Let's begin with a lysine. It sits on a strand of our target, a pilus assembly protein from Acidobacteriota, and the starting nanobody meets it with both a salt bridge and hydrogen bonds.

Here is the target: MEFLLSIMTVMFVLFWMWEGTMVVYTYSVLSDSAKEGVRYAMVHGPGNSNCSGPAPSTSSACPDPSADNVAAVVKDYAGYSFHNLSAMQVAVSYPDSTNAASNRVRVVVNYDFVPYIKLPWNPPHLKAVADGRVVN

And here is the starting binder: QVQLQESGGGLVQAGGSLRLSCAASGSTDGIGPMGWYRQAPGKLRELVAAINREGKTNYADSVKGRFTISRDNAKNTVYLQMNSLKAEDTAVYYCNAYYEDYYYAATYWGQGTQVTVSS

Here is the predicted structure of the unmutated complex.
Amino acid sequence: MEFLLSIMTVMFVLFWMWEGTMVVYTYSVLSDSAKEGVRYAMVHGPGNSNCSGPAPSTSSACPDPSADNVAAVVKDYAGYSFHNLSAMQVAVSYPDSTNAASNRVRVVVNYDFVPYIKLPWNPPHLKAVADGRVVN
Amino acid sequence: QVQLQESGGGLVQAGGSLRLSCAASGSTDGIGPMGWYRQAPGKLRELVAAINREGKTNYADSVKGRFTISRDNAKNTVYLQMNSLKAEDTAVYYCNAYYEDYYYAATYWGQGTQVTVSS
Repeated sequence: MEFLLSIMTVMFVLFWMWEGTMVVYTYSVLSDSAKEGVRYAMVHGPGNSNCSGPAPSTSSACPDPSADNVAAVVKDYAGYSFHNLSAMQVAVSYPDSTNAASNRVRVVVNYDFVPYIKLPWNPPHLKAVADGRVVN
Repeated sequence: QVQLQESGGGLVQAGGSLRLSCAASGSTDGIGPMGWYRQAPGKLRELVAAINREGKTNYADSVKGRFTISRDNAKNTVYLQMNSLKAEDTAVYYCNAYYEDYYYAATYWGQGTQVTVSS
């Protein structure tokens, strides 16, 4: 009885450590994917013929005014790392209203963590953020 | 969650005016930038006007001087005053809003409202 309870306790701890490691790994991939999205957005301002985001009044309209291409870059980067991409959402914003050079771009990646092992917990909502400024 | 409801679209003669409204409901404290986009049949969706929380505006060249975007932060409502309407302005107009709090961020879209300008 005592030996069996000790083994069950050890196995329970190992499963929790595994899920914890997976949460940290998942967050790292989300953070890296958000940064990749920002890198794309930084060079796809109004000076680029394939620009993404809300172009200023003084520039031609971007082919991608809602920045769907930025979101696609994020999802493509993350797509090989997750077992459930449908739990991933990408939000792109331009806090200064336009994608003009030196204006801010912000990429947020949301992921409702999907556990690998069924444990008695509420899996966390993960949010990774990257910020940058448009260069081009 | 945020829900956007557009209103004010319709049929108007060239040279006329319309005022579009987009009211945000739900968890509205985290709403930042809001804007208006339009999509004409057979064309890509384009930005018409955007406004951030501080009131800084951006307009497409095709509407500059004719359209005015404004917002009421207390009501979480954005308005698009469209003056001197042309046949080229005929499209479905969509409202969007960016929401962010400490835990979550998303862009929300309305269902769209039809604006038709007759010559």

Every structure here, and the effect of every substitution, comes from prediction rather than measurement. Numbering is sequential along each chain, not by an antibody scheme, and substitutions are always in the binder.

That lysine is the target's Lys127, and the binder's CDR3 loop runs past it. CDR2 meets the target's loops around Ser57 and Ser97, and framework residues add some packing. This design is our first running best.

## Variant 1: position 104

We try p.Tyr104Arg. This CDR3 tyrosine hydrogen-bonds to the target's Gln89 and rests against Asn110 and His125. Predicted binding is weaker, so the tyrosine stays. The model cannot place the variant reliably, though a flexible, charged side chain may suit this spot less than a ring does.

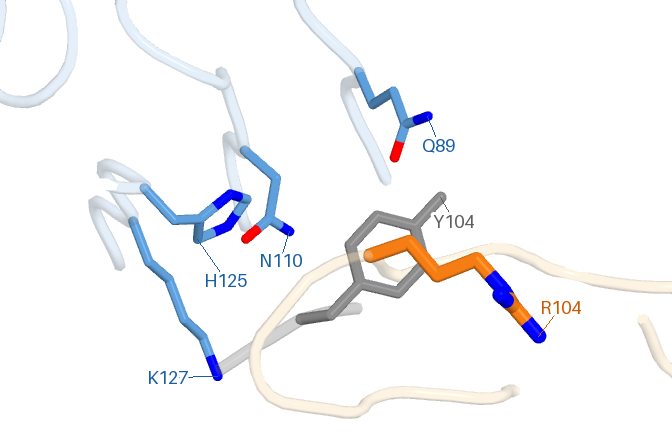
Here is p.Tyr104Arg, with the old side chain gray, the new one orange, and target Gln89, Asn110, His125 and Lys127 blue. Only one of the repeated predictions is pictured each time, with dashes for its possible hydrogen bonds; only those that persist from model to model count as bonds in the text.

## Variant 2: positions 52, 101 and 103

Next come p.Asn52Thr, p.Asp101Ser and p.Tyr103Gly. The asparagine hydrogen-bonds to target Pro95 and Ser97, while the other two use their backbones to reach Lys127 and His125, respectively. The combination ranks far worse and is dropped. No dependable complex emerges; glycine may loosen CDR3, but we cannot single it out.

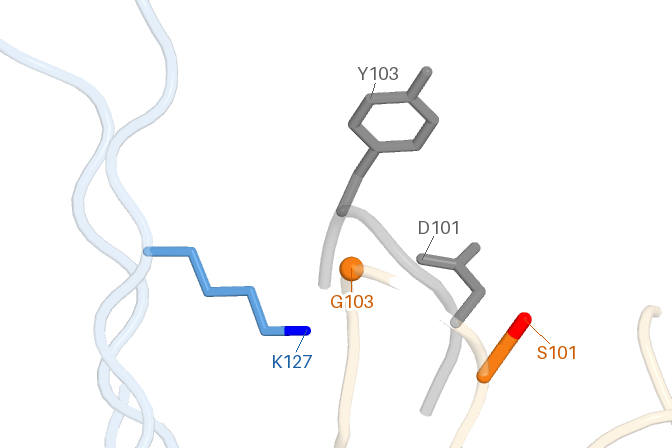
We see p.Tyr103Gly and p.Asp101Ser with target Lys127.

## Variant 3: positions 50, 52 and 98

Now take p.Ala50Arg, p.Asn52Thr and p.Tyr98Lys. The alanine has no consistent partner, the asparagine bonds to target Pro95 and Ser97, and the tyrosine lies on Ala91 and Ser93. These changes are expected to hurt badly, and we keep none. Their placement is uncertain. Two added positive charges might be unwelcome on a face bearing arginines.

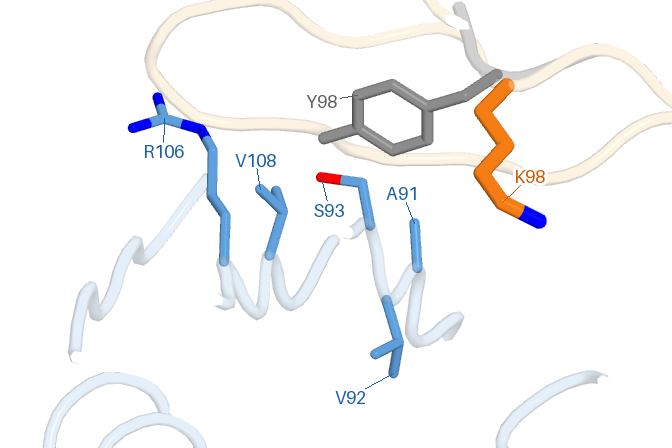
Laid onto the earlier pose, p.Tyr98Lys appears with target Ala91, Ser93 and Arg106.

## Variant 4: position 56

In CDR2, p.Lys56Leu replaces a lysine whose backbone hydrogen-bonds to target Ser97. The variant ranks worse and is set aside. Leucine has the same backbone, so that bond doesn't explain the loss, and there is no trustworthy structure to consult.

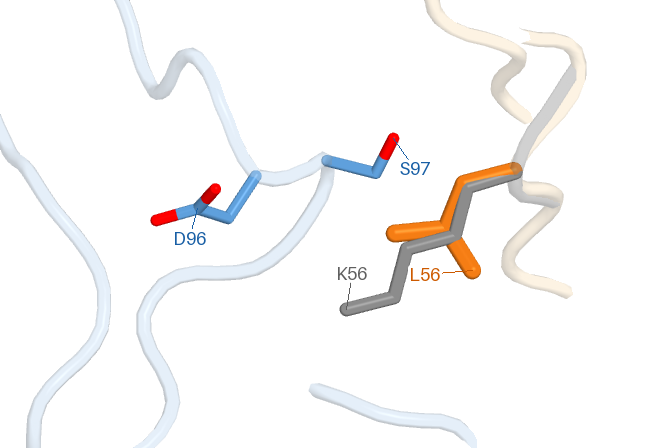
This overlay on the earlier pose shows p.Lys56Leu with target Asp96 and Ser97.

## Variant 5: position 56 again

With p.Lys56His, a ring replaces that same lysine beside target Ser97. Predicted binding is much weaker, and lysine remains. The binding geometry is unresolved. Both leucine and histidine lack lysine's reach and dependable positive charge, which may matter near the target's Asp96.

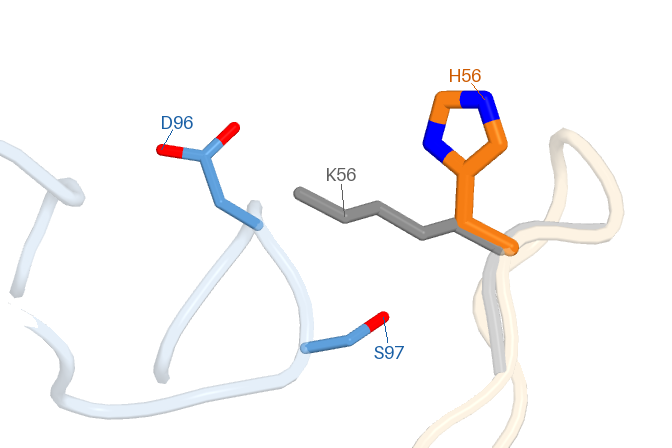
Target Asp96 and Ser97 accompany p.Lys56His, laid onto the earlier pose.

## Variant 6: position 59

Further along CDR2, p.Tyr59His changes a residue whose backbone hydrogen-bonds to target Ser57. This ranks better and becomes the running best. The histidine only grazes Ser57, while the binder's Asn52 gains a backbone hydrogen bond to target Ser97. The benefit may therefore be indirect, through the way the loop settles.

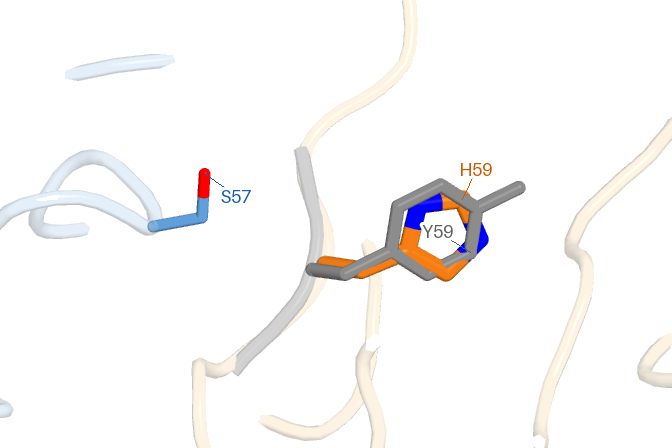
Here p.Tyr59His is drawn with target Ser57.

## Variant 7: positions 56, 101 and 103

On that background we add p.Lys56Gly, p.Asp101Thr and p.Tyr103Asp. The old residues bond through their backbones to target Ser97, Lys127 and His125, respectively. By the model, this variant is far less likely to bind, so we discard it. It has no clear docking position. Side chains may help hold those backbones in place, though the three effects are inseparable here.

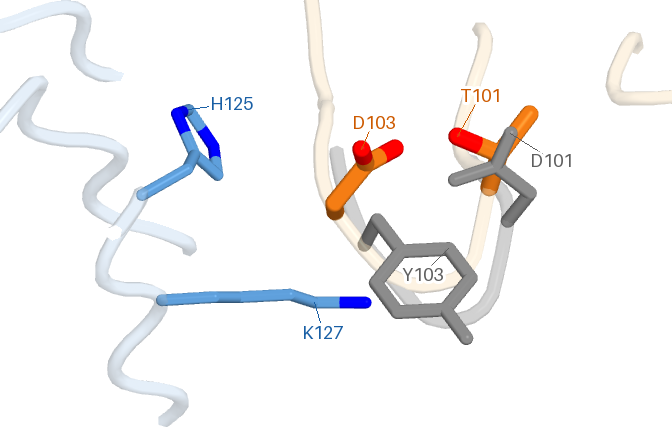
We see p.Tyr103Asp and p.Asp101Thr with target His125 and Lys127.

## Variant 8: positions 56, 98 and 104

Consider p.Lys56Ser, p.Tyr98Ile and p.Tyr104Asp. On the target, the lysine meets Ser97, the first tyrosine covers Ala91 and Ser93, and the second touches Gln89, Asn110 and His125. The set ranks far worse and is dropped. Without a credible complex, we can only suspect that losing two rings and the lysine removes too much support.

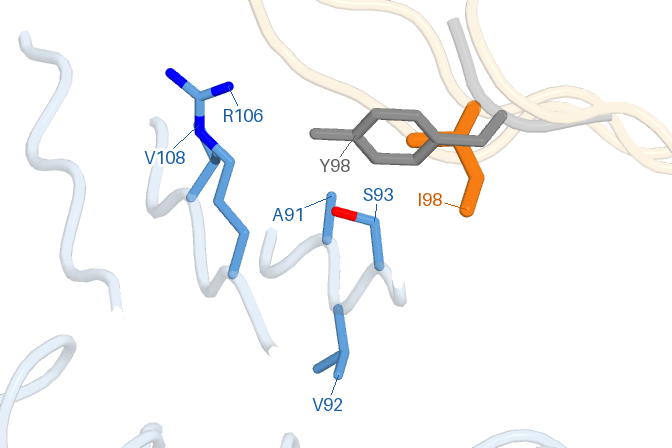
This view shows p.Tyr98Ile with target Ala91, Val92 and Ser93.

## Variant 9: position 52

Alone, p.Asn52Gly removes the side chain of a residue that hydrogen-bonds to the target's Pro95 backbone and to Ser97. Predicted binding is far weaker, and the running best stands. The model finds no convincing arrangement. In this background, a lost hydrogen bond or a floppier CDR2 could be responsible.

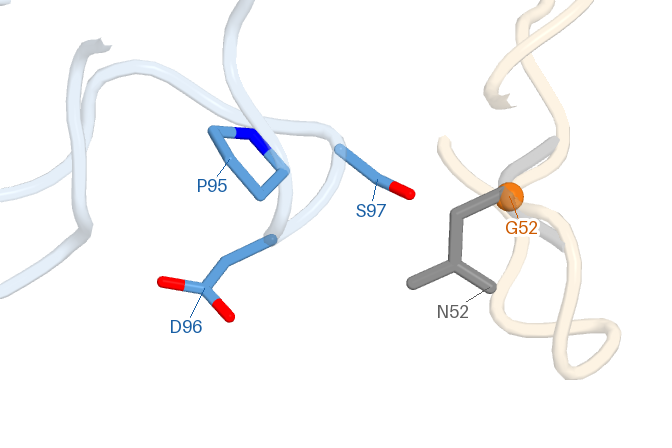
Overlaid on the earlier pose, p.Asn52Gly appears with target Pro95, Asp96 and Ser97.

## Variant 10: positions 98, 104 and 105

Here we combine p.Tyr98Phe, p.Tyr104Phe and p.Ala105Pro. The first tyrosine lies on target Ala91 and Ser93, and the second bonds to Gln89. The alanine touches target Val108 and bonds through its backbone to Asn110. Together they are expected to hurt greatly, and none is kept. The pose is uncertain. Proline restricts the backbone and lacks an amide hydrogen, making it a suspect, but two hydroxyls also disappear.

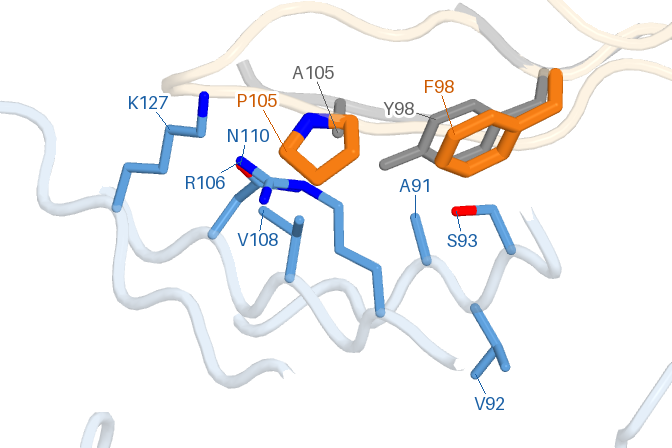
On the earlier pose, p.Tyr98Phe and p.Ala105Pro are shown with target Ala91, Ser93, Val108 and Asn110.

## Variant 11: position 103

Now p.Tyr103Asp comes by itself, at a residue whose backbone bonds to target His125. It ranks far worse, so tyrosine stays. No reliable contacts can be read, but this substitution alone could account for variant 7. Perhaps the ring supports the shape of CDR3.

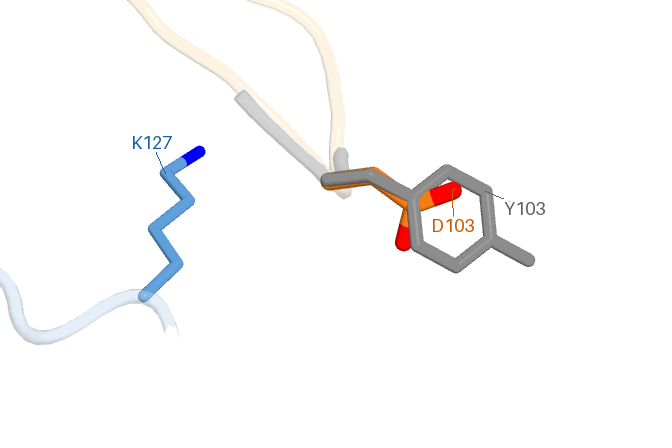
Here p.Tyr103Asp appears with target Lys127.

## Variant 12: positions 52, 98 and 107

Next are p.Asn52Gly, p.Tyr98Phe and p.Thr107Tyr. The asparagine bonds to target Pro95 and Ser97, the tyrosine covers Ala91 and Ser93, and the threonine just brushes Ala91 and Val92. Predicted binding is stronger, and all three enter the running best.

The binder shifts. Its new Tyr107 lies against target Ala55 and Pro56 and hydrogen-bonds to the Val92 backbone. Binder Phe98 keeps the old ring's packing, while Gly52 hardly reaches the target. The binder's Tyr37 trades target Pro65 and Ser66 for Pro56 and Ser57, its Pro33 gains target Pro95, and its Leu47 leaves target Pro54.

Notice that p.Asn52Gly ranks far worse alone, so context matters. The larger side chain at 107 plausibly favors a pose that needs the asparagine less, but no variant isolates it.

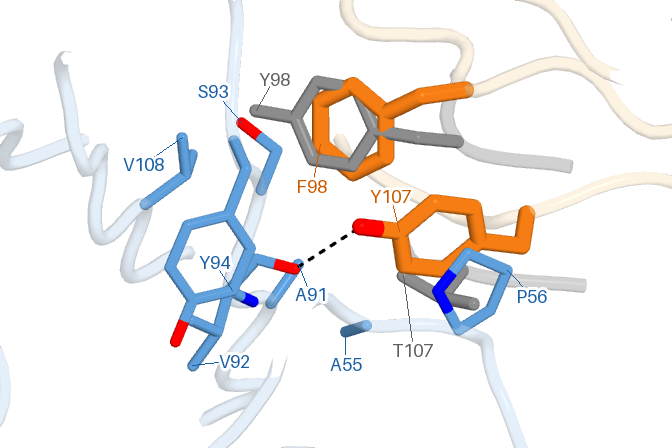
We see p.Tyr98Phe and p.Thr107Tyr with target Ala55, Pro56, Ala91, Val92 and Ser93.

## Variant 13: back to position 56

We turn to p.Lys56Arg. The lysine now rests against target Asp96 and hydrogen-bonds to Asn103, as well as to Ser97 through its backbone. The substitution is expected to hurt and is left behind. Arginine makes the same contacts, so they don't explain the result; positive charge alone seems insufficient.

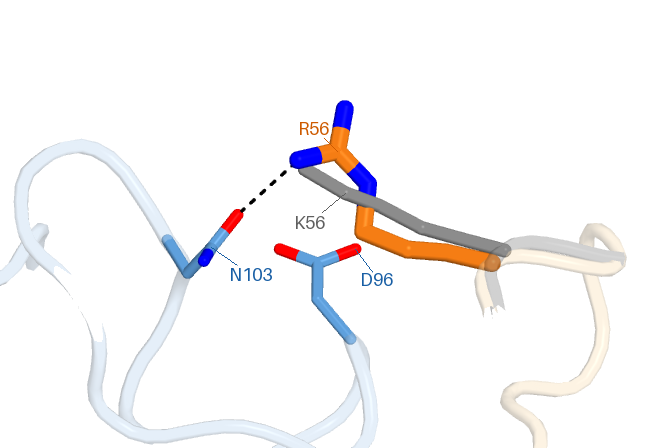
Target Asp96 and Asn103 are drawn with p.Lys56Arg.

## Variant 14: position 98

With p.Phe98Met, a flexible chain replaces the ring covering target Ala91 and Ser93. The model makes binding far less likely, and we retain phenylalanine. No settled pose results. Since methionine is also hydrophobic, the likely requirement is a flat, rigid surface over these small residues.

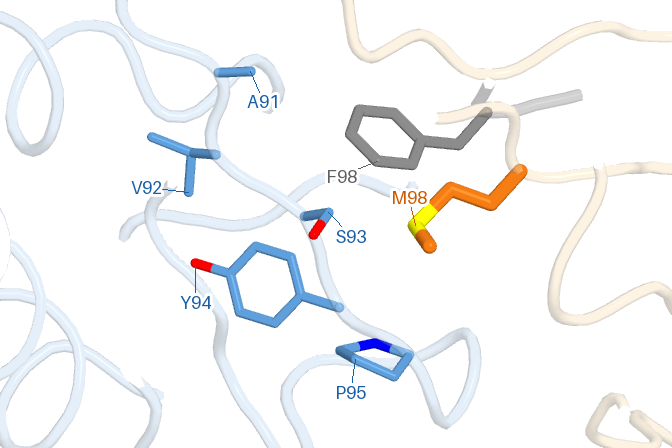
This close-up shows p.Phe98Met with target Ala91, Val92 and Ser93.

## Variant 15: positions 57, 96 and 103

Now come p.Thr57Ser, p.Asn96Tyr and p.Tyr103Gln. The first two old residues only skim target Ser97 and Pro56, respectively, while the tyrosine leans on His125 and bonds to it through the backbone. This ranks far worse and is discarded. The model offers no firm placement. Losing the ring at 103 fits our earlier pattern, though the other changes may contribute.

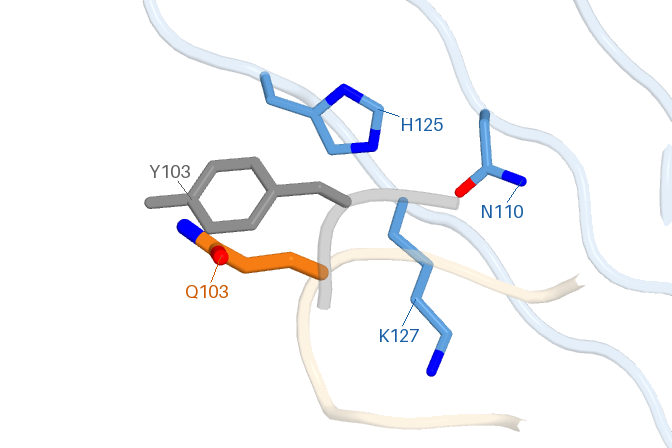
Here is p.Tyr103Gln with target Asn110, His125 and Lys127.

## Variant 16: back to position 104

The substitution p.Tyr104Ile replaces a tyrosine that by now makes only glancing contact with target Asn110. It is expected to help, and joins the running best. Isoleucine touches Asn110 just as lightly, so the contacts give no explanation. A compact, branched hydrophobic residue may suit the loop in its present pose.

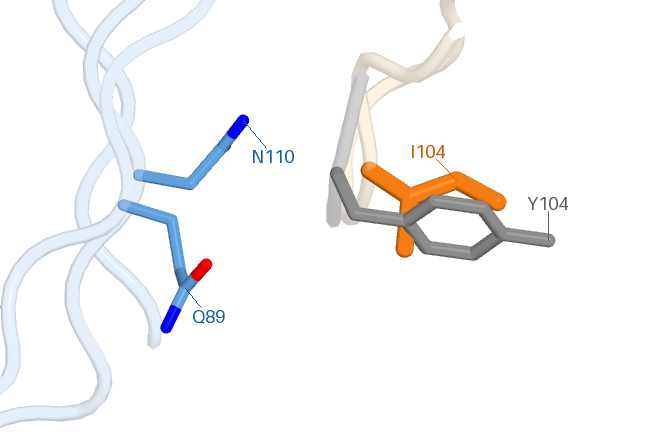
We see p.Tyr104Ile with target Gln89 and Asn110.

## Variant 17: position 58

In p.Asn58Leu, the outgoing asparagine hydrogen-bonds to the target's Ser97 backbone and sits against Ser97 and Thr98. Predicted binding is weaker, so asparagine stays. Leucine keeps only the Thr98 contact. Binder Ala50 also loses target Ser97, although binder Tyr107 gains a bond to the target's Ala55 backbone. The polar amide probably matters, since leucine is similar in size but cannot make its hydrogen bond.

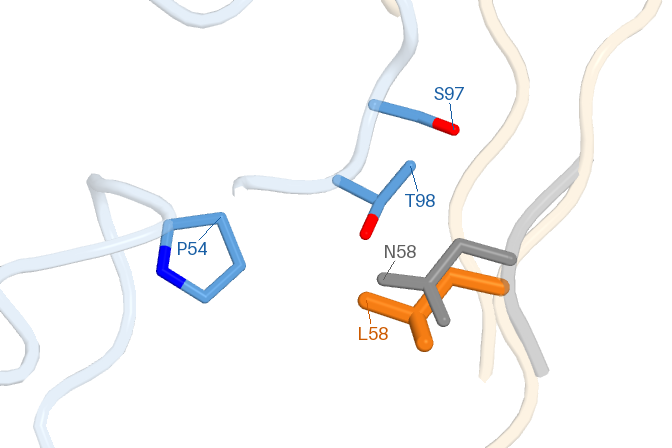
This view shows p.Asn58Leu with target Pro54, Ser97 and Thr98.

## Variant 18: positions 100, 101 and 107

Take p.Glu100Tyr, p.Asp101Tyr and p.Tyr107Val. The glutamate forms salt bridges with target Arg106 and Lys127, and the aspartate's backbone bonds to Lys127. The tyrosine spans target Ala55, Pro56 and Ser93 and bonds to Val92. The variant ranks far worse and is dropped. Its geometry is undetermined, but removing two negative charges near basic residues and shortening position 107 could each be costly.

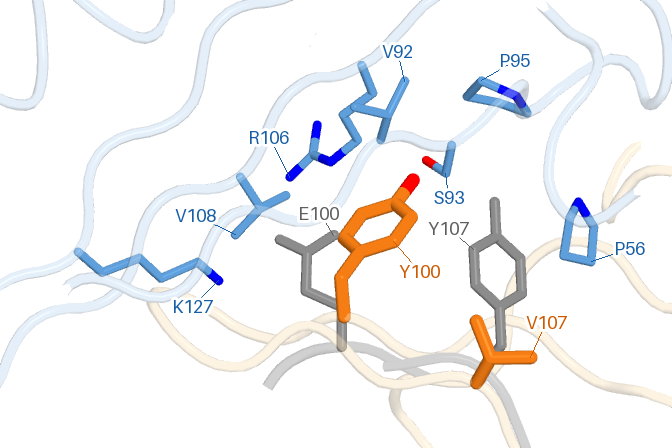
Laid onto the earlier pose, p.Glu100Tyr and p.Tyr107Val appear with target Pro56, Val92, Arg106 and Lys127.

## What the predictions favor

The overall best is variant 16: QVQLQESGGGLVQAGGSLRLSCAASGSTDGIGPMGWYRQAPGKLRELVAAIGREGKTNHADSVKGRFTISRDNAKNTVYLQMNSLKAEDTAVYYCNAFYEDYYIAAYYWGQGTQVTVSS

It carries p.Asn52Gly, p.Tyr59His, p.Tyr98Phe, p.Tyr104Ile and p.Thr107Tyr. It ranks far better than the start, and its interface is confidently predicted.

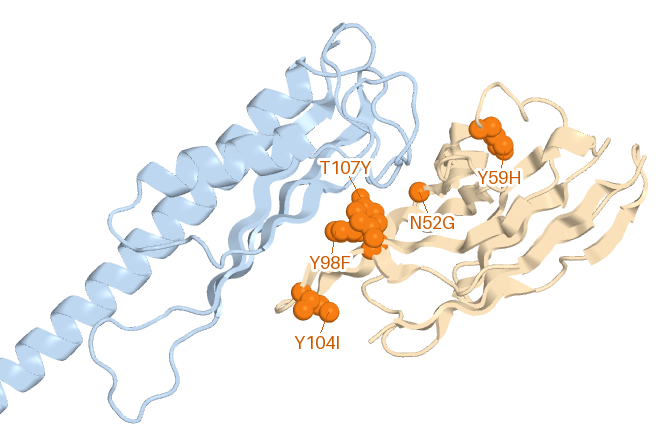
The whole final complex shows the target in pale blue and the binder in pale orange, with side chains that differ from the start as orange spheres.

So what does this target want? The predictions favor aromatic rings at three binder positions: phenylalanine at 98 over target Ala91 and Ser93, tyrosine at 103 against His125, and tyrosine at 107 between Pro56 and the Val92 backbone. The best design also keeps glutamate at 100, facing target Arg106 and Lys127, although neither 100 nor 107 is tested alone.

In CDR2, the predictions favor lysine at 56 and asparagine at 58, both engaging the target's loop around Ser97. Histidine at 59 and isoleucine at 104 are expected to help despite little direct contact.

By the model, we should avoid nonaromatic residues at 98 or 103, charge at 104, and even a conservative replacement of the binder's Lys56. Glycine at 52 is favored here only in company with the substitutions at 98 and 107.